# Nanobody substitutions against the TvoK RCK domain

The target is the RCK C-terminal domain of TvoK, a calcium-gated potassium channel from Thermoplasma volcanium.

Target sequence: DFILKSLSETEDFKIFSIEACGILPGMTVKDAASNLAEVCVIISVISKGKIEYPPDRSYKIGAGDYVVFLAKNKKEVEEAIKG

Starting nanobody, numbered sequentially along the chain: QVQLQESGGGSVQAGGSLKLSCAASGRISSILSMGWFRQAPGQDREFVATIFFVDLIHYADSVKGRFTISRDNAKNTGYLQMNSLKPEDTAVYYCAADVILPDRPGRSSHYWGQGTQVTVSS

All structures and binding outcomes here come from computation, and none has been measured.

## L32F/F53M/S108N

L32F/F53M/S108N is predicted to be severely damaging. In the starting binder, L32 (CDR1) rests against target Y53, F53 (CDR2) meets target I15, and S108 (CDR3) hydrogen-bonds to the backbone of target Y53. The mutant cannot be placed reliably, and no single substitution can be blamed. The starting sequence remains the working design.

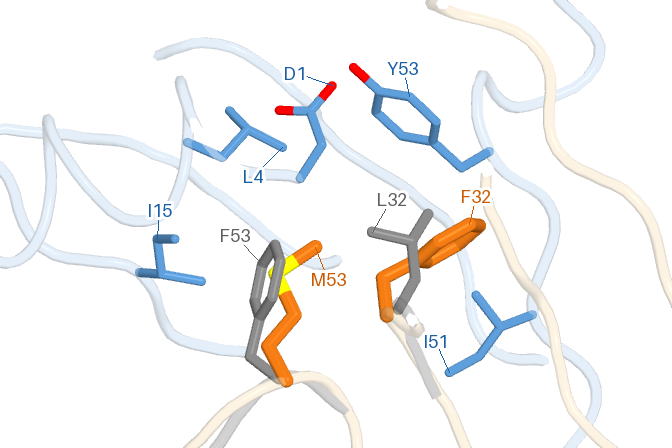
F53M and L32F overlaid on the earlier pose near target I15, I51 and Y53, with old side chains gray, new ones orange and target residues blue. In every panel, a dashed line is a polar contact in that particular model; the text counts only contacts that most of the models share.

## R107E

Predicted binding is reduced by R107E, which is dropped. This CDR3 arginine only brushes target E52, Y53 and P54. A negative charge near target E52 could be repulsive, though the mutant's placement is too uncertain to confirm that.

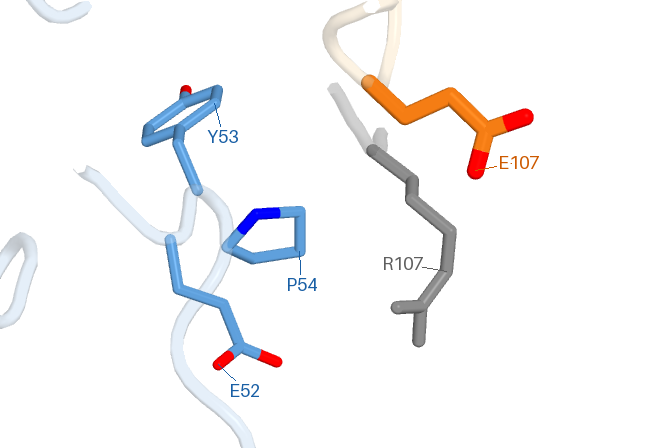
R107E beside target E52, Y53 and P54.

## F52L/P105R/S108W

F52L/P105R/S108W is predicted to destabilize the complex and is not kept. Binder F52 in CDR2 lies against target I51 and V68, while P105 in CDR3 grazes target D1. No dependable pose emerges. Leucine may cover less of the hydrophobic patch, or tryptophan may crowd the backbone pairing with target Y53.

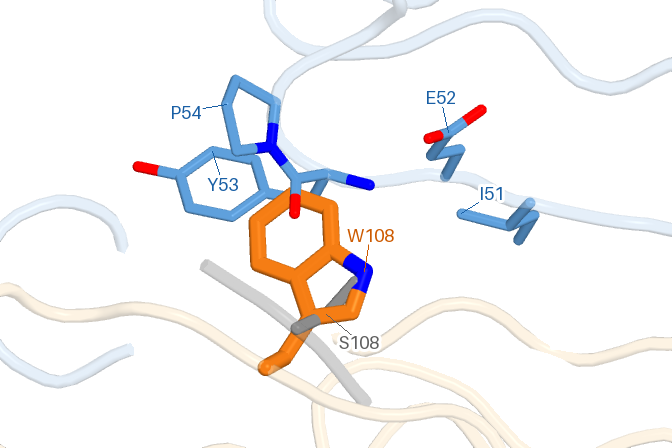
S108W overlaid on the earlier pose, with target I51, E52, Y53 and P54.

## D98V

D98V is predicted to be damaging, so the aspartate stays. This CDR3 residue contacts target I51. Valine might seem a natural partner for isoleucine, yet the mutant has no well-defined binding mode. That packing contact alone does not explain the result.

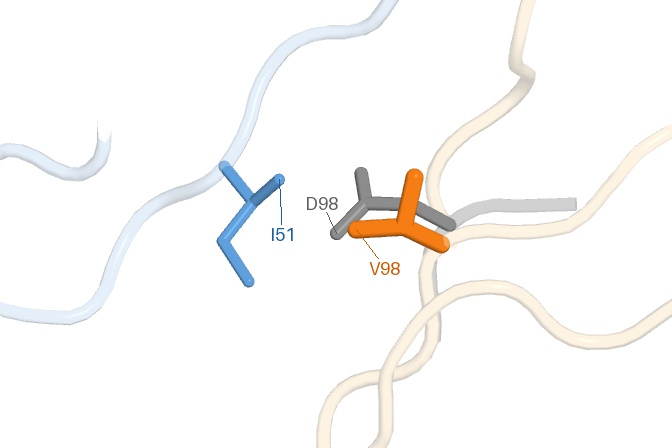
D98V next to target I51.

## S108L

With S108L alone, predicted binding is reduced, and serine is retained. Binder S108 makes both main-chain and side-chain hydrogen bonds to the backbone of target Y53. Leucine is bulkier and has no hydroxyl, which plausibly explains why the mutant cannot be positioned with confidence.

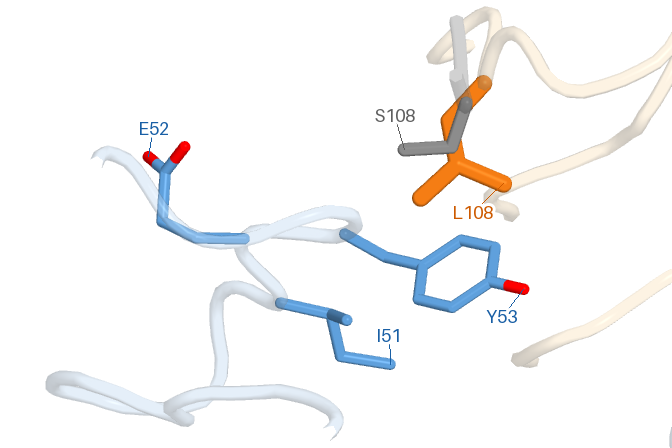
S108L alongside target I51, E52 and Y53.

## S33I

S33I is predicted to destabilize the complex and is set aside. The CDR1 serine makes only glancing contact with target I51. A branched, larger side chain may not fit here, but without a trustworthy mutant pose the cause stays open.

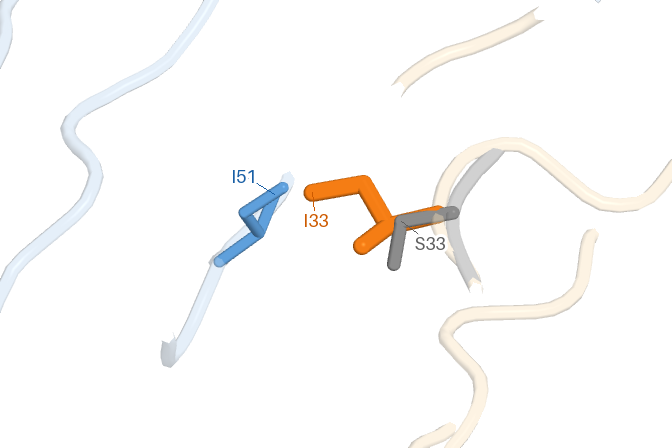
S33I superimposed on the earlier pose near target I51.

## L56I/H58E/S108L

Predicted binding is reduced for L56I/H58E/S108L, leaving the working design as it was. In CDR2, L56 touches target I15 and F16, while H58 hydrogen-bonds to target S17 and leans on target Y66. The new contacts are unresolved. Since S108L is unfavorable by itself, this mutant says little about the other two substitutions.

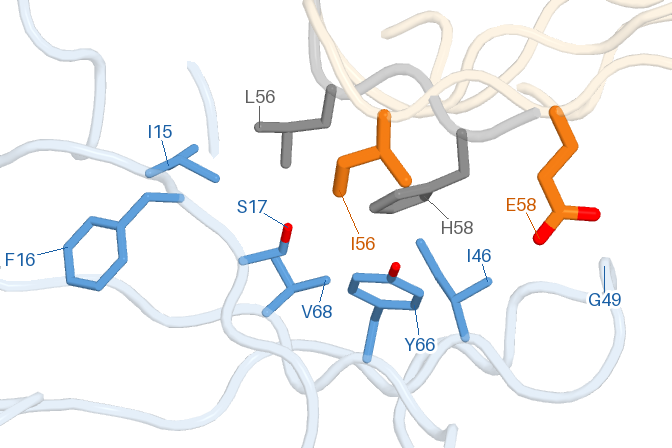
L56I and H58E with target I15, F16, S17 and Y66.

## F53M/P105Y/G106I

F53M/P105Y/G106I is predicted to be damaging and is discarded. It removes the ring contacting target I15 and enlarges two peripheral CDR3 residues, P105 near target D1 and G106 near target Y53 and P54. Replacing proline and glycine could reshape the loop, although no reliable complex is available to separate these effects.

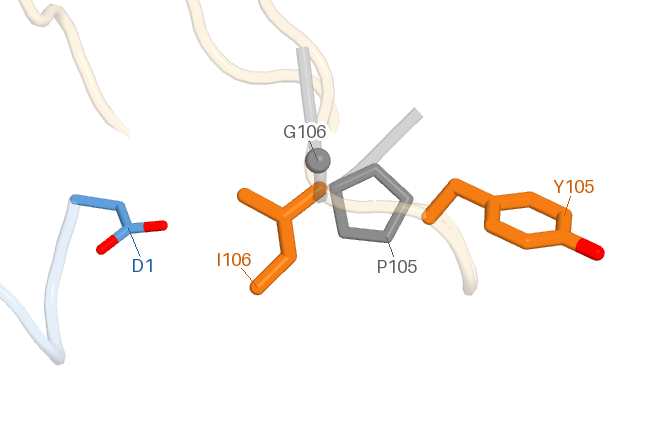
G106I and P105Y overlaid on the earlier pose, with target D1.

## F52Y

F52Y is predicted to stabilize the complex greatly, and the mutant becomes the working design. The CDR2 phenylalanine contacts target I51 and V68. Tyrosine keeps target I51, trades V68 for I46, and adds a hydrogen bond to the backbone of target G49. Binder L32 also gains contact with target I51. The likely advantage is that tyrosine can cover hydrophobic side chains while satisfying a nearby polar backbone group.

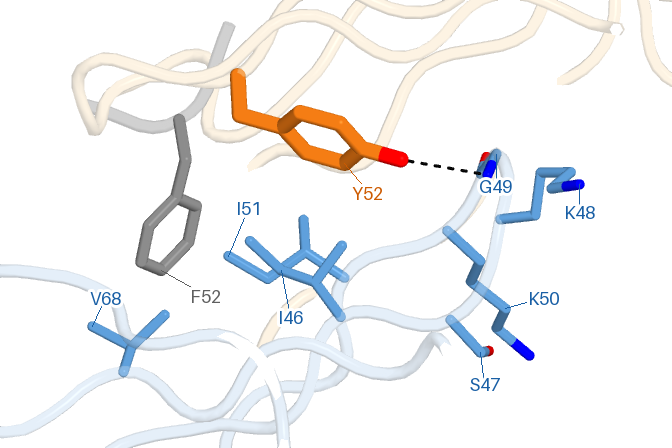
F52Y among target I46, G49, I51 and V68.

## H58E/I100V/G106S

Predicted binding is improved by H58E/I100V/G106S, and all three substitutions join F52Y in the working design. Binder E58 keeps the histidine's contact with target Y66 and adds a hydrogen bond to the backbone of target G49. In CDR3, I100 touches target Y53 whereas V100 meets target F2, and S106 stays at the fringe of target Y53 and P54.

Binder T50 and Y52 also gain hydrogen bonds to the backbones of target G49 and K50, respectively. This richer polar network may account for the gain, but no substitution can be credited individually.

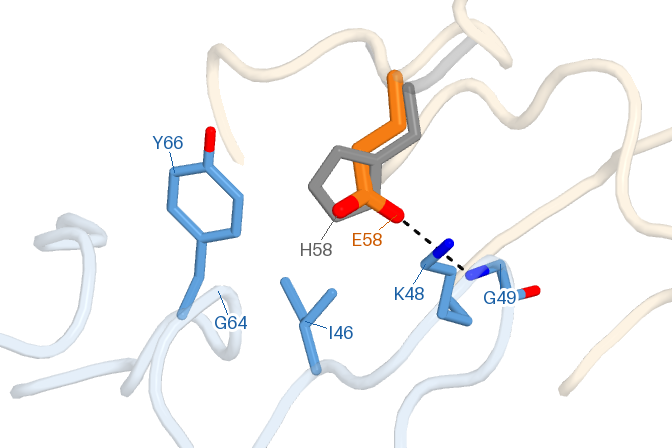
H58E with target I46, K48, G49, G64 and Y66.

## F53V

F53V is predicted to be damaging, so phenylalanine remains. In the working design, binder F53 spans target I15 and I51, whereas valine makes no lasting target contact. The loss extends to CDR1, where S30 and L32 leave target F2 and L32 also leaves target I51. The ring may therefore help seat the neighboring loop.

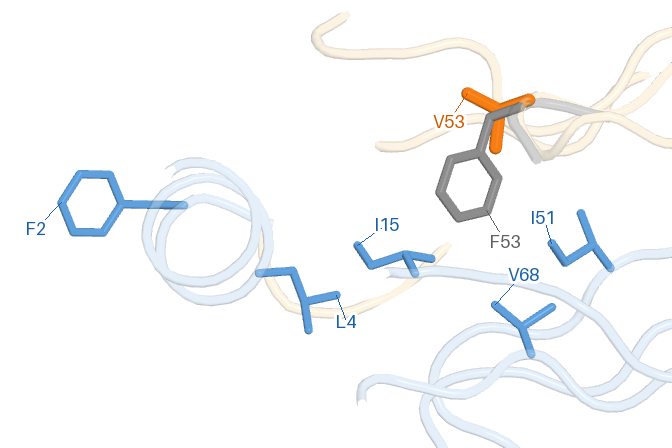
F53V near target F2, I15 and I51.

## D98M

Predicted binding is sharply reduced by D98M, which is rejected. Binder D98 now hydrogen-bonds to the backbone of target I51 as well as resting against that residue. The methionine mutant has no credible pose. Together with D98V, this suggests that the position needs polar character more than hydrophobic surface.

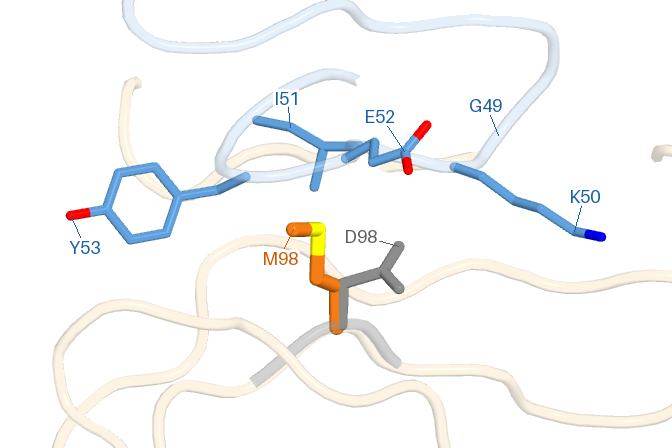
D98M superimposed on the earlier pose, with target K50, I51 and E52.

## V54P/R107E/S108L

V54P/R107E/S108L is predicted to destabilize the complex severely and is not carried forward. Binder V54 in CDR2 skims target I15, S17, I46 and V68. In CDR3, R107 now lies against target P54, and S108 still pairs with target Y53. The mutant's placement is uncertain. R107E and S108L were each unfavorable earlier, so the proline's share is unknown.

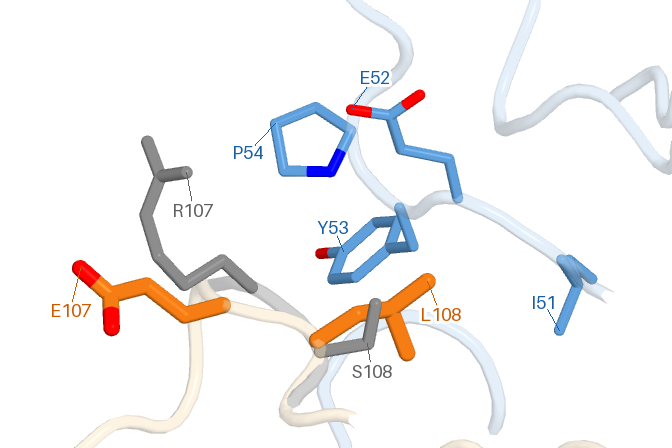
S108L and R107E overlaid on the earlier pose beside target E52, Y53 and P54.

## T50H/V54L/D98F

T50H/V54L/D98F is predicted to be highly damaging and is also dropped. Binder T50 (CDR2) and D98 hydrogen-bond to the backbones of target G49 and I51, respectively, while binder V54 is peripheral. Rings at the two bonding positions could disrupt this close approach, though no convincing pose shows which substitution matters.

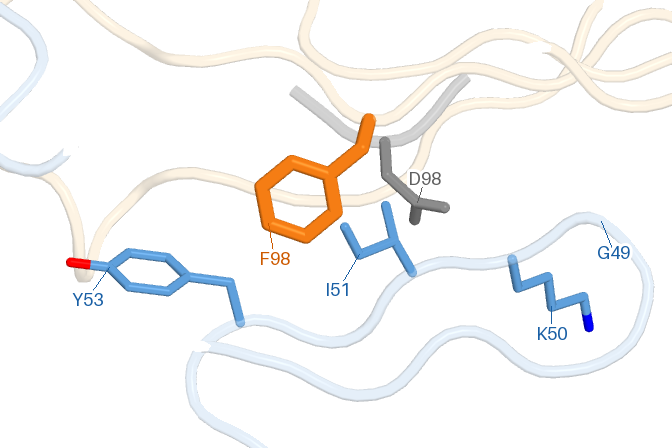
D98F placed on the earlier pose, with target G49, K50, I51 and Y53.

## S106I

With S106I, predicted binding is greatly reduced, so serine stays. Binder S106 only grazes target Y53 and P54. Isoleucine instead contacts target F13 and L70, while binder L32 loses target I51. These different partners suggest a shifted binding mode, in which new hydrophobic contacts fail to compensate for the disturbance.

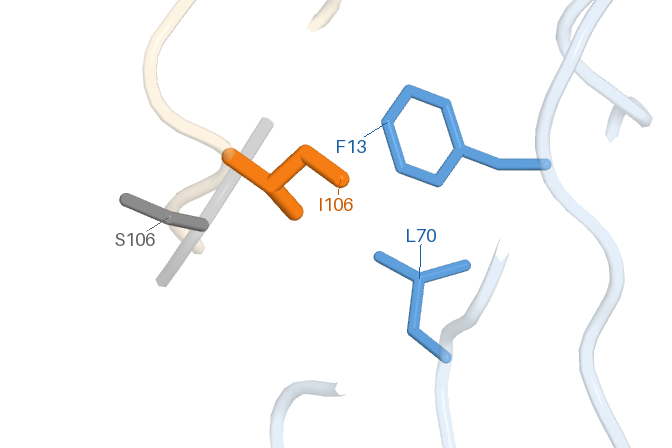
S106I near target F13 and L70, with the old binder overlaid on the new pose.

## E58Y

E58Y is predicted to destabilize the complex strongly, and glutamate is kept. Binder E58 bonds to the backbone of target G49 and sits against target Y66. Tyrosine may be too large to preserve that arrangement, but its contacts cannot be assigned reliably.

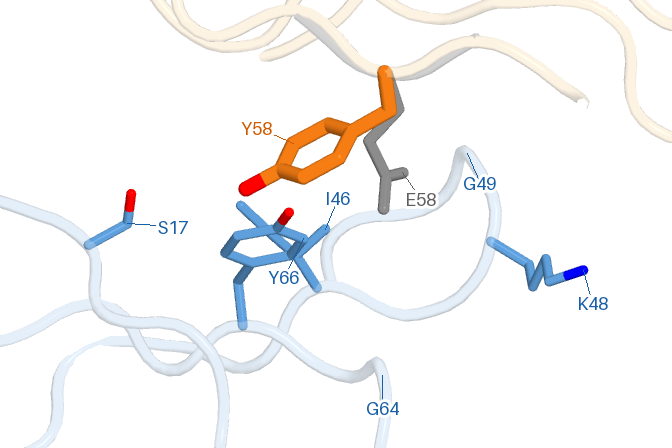
E58Y overlaid on the earlier pose near target K48, G49 and Y66.

## Y52F

Predicted binding is reduced by the reversion Y52F, so the working design keeps tyrosine. Phenylalanine still contacts target I46, G49 and I51, and also touches K50. However, the hydrogen bonds to the backbones of target G49 and K50 disappear, and binder L32 loses target F2. With ring packing largely preserved, the comparison points to the hydroxyl as the useful feature.

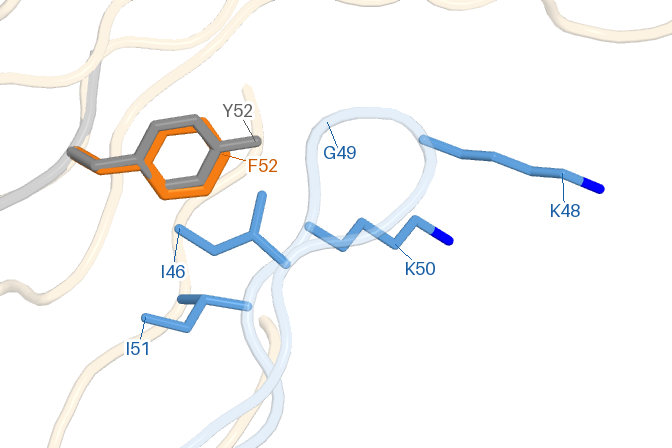
Y52F among target I46, K48, G49, K50 and I51.

## The final design and what the predictions favor

The best design overall carries F52Y/H58E/I100V/G106S. Its predicted binding is greatly improved over the start, and its interface is modelled with confidence.

Final sequence: QVQLQESGGGSVQAGGSLKLSCAASGRISSILSMGWFRQAPGQDREFVATIYFVDLIEYADSVKGRFTISRDNAKNTGYLQMNSLKPEDTAVYYCAADVVLPDRPSRSSHYWGQGTQVTVSS

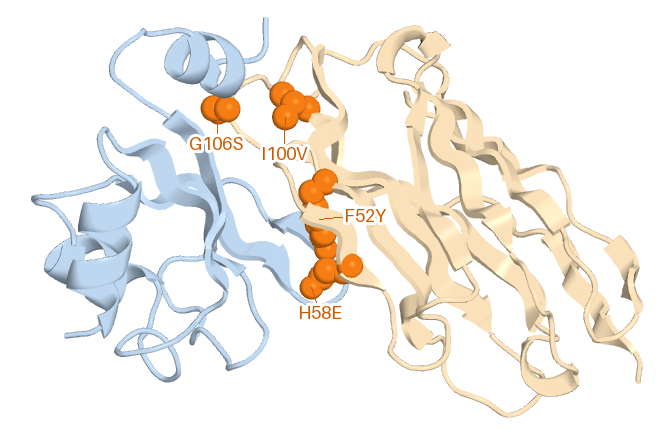
The whole final complex, with the target pale blue, the binder pale orange and side chains that differ from the start as orange spheres.

The predictions favor a binder that hydrogen-bonds to the target backbone from G49 to Y53. The clearest preference is tyrosine at binder position 52, supported by substitutions in both directions. Binder T50 and E58 join it at target G49, although neither has an isolated gain to its name. Farther along, compact polar side chains are favored: binder D98 at target I51 and binder S108 at target Y53.

Hydrophobic contacts surround these bonds. Binder F53 covers target I15 and I51, binder L32 meets target F2, I51 and Y53, and binder L56 lies against target I46 and Y66. Framework F37 and F47 contact target residues 48 to 50, but were never varied.

The predictions argue against making binder positions 98 or 108 hydrophobic, shrinking F53 to valine, reversing the charge of R107, or placing tyrosine at 58. Isoleucine is also disfavored at binder positions 33 and 106, so a residue with little target contact is not necessarily free to grow.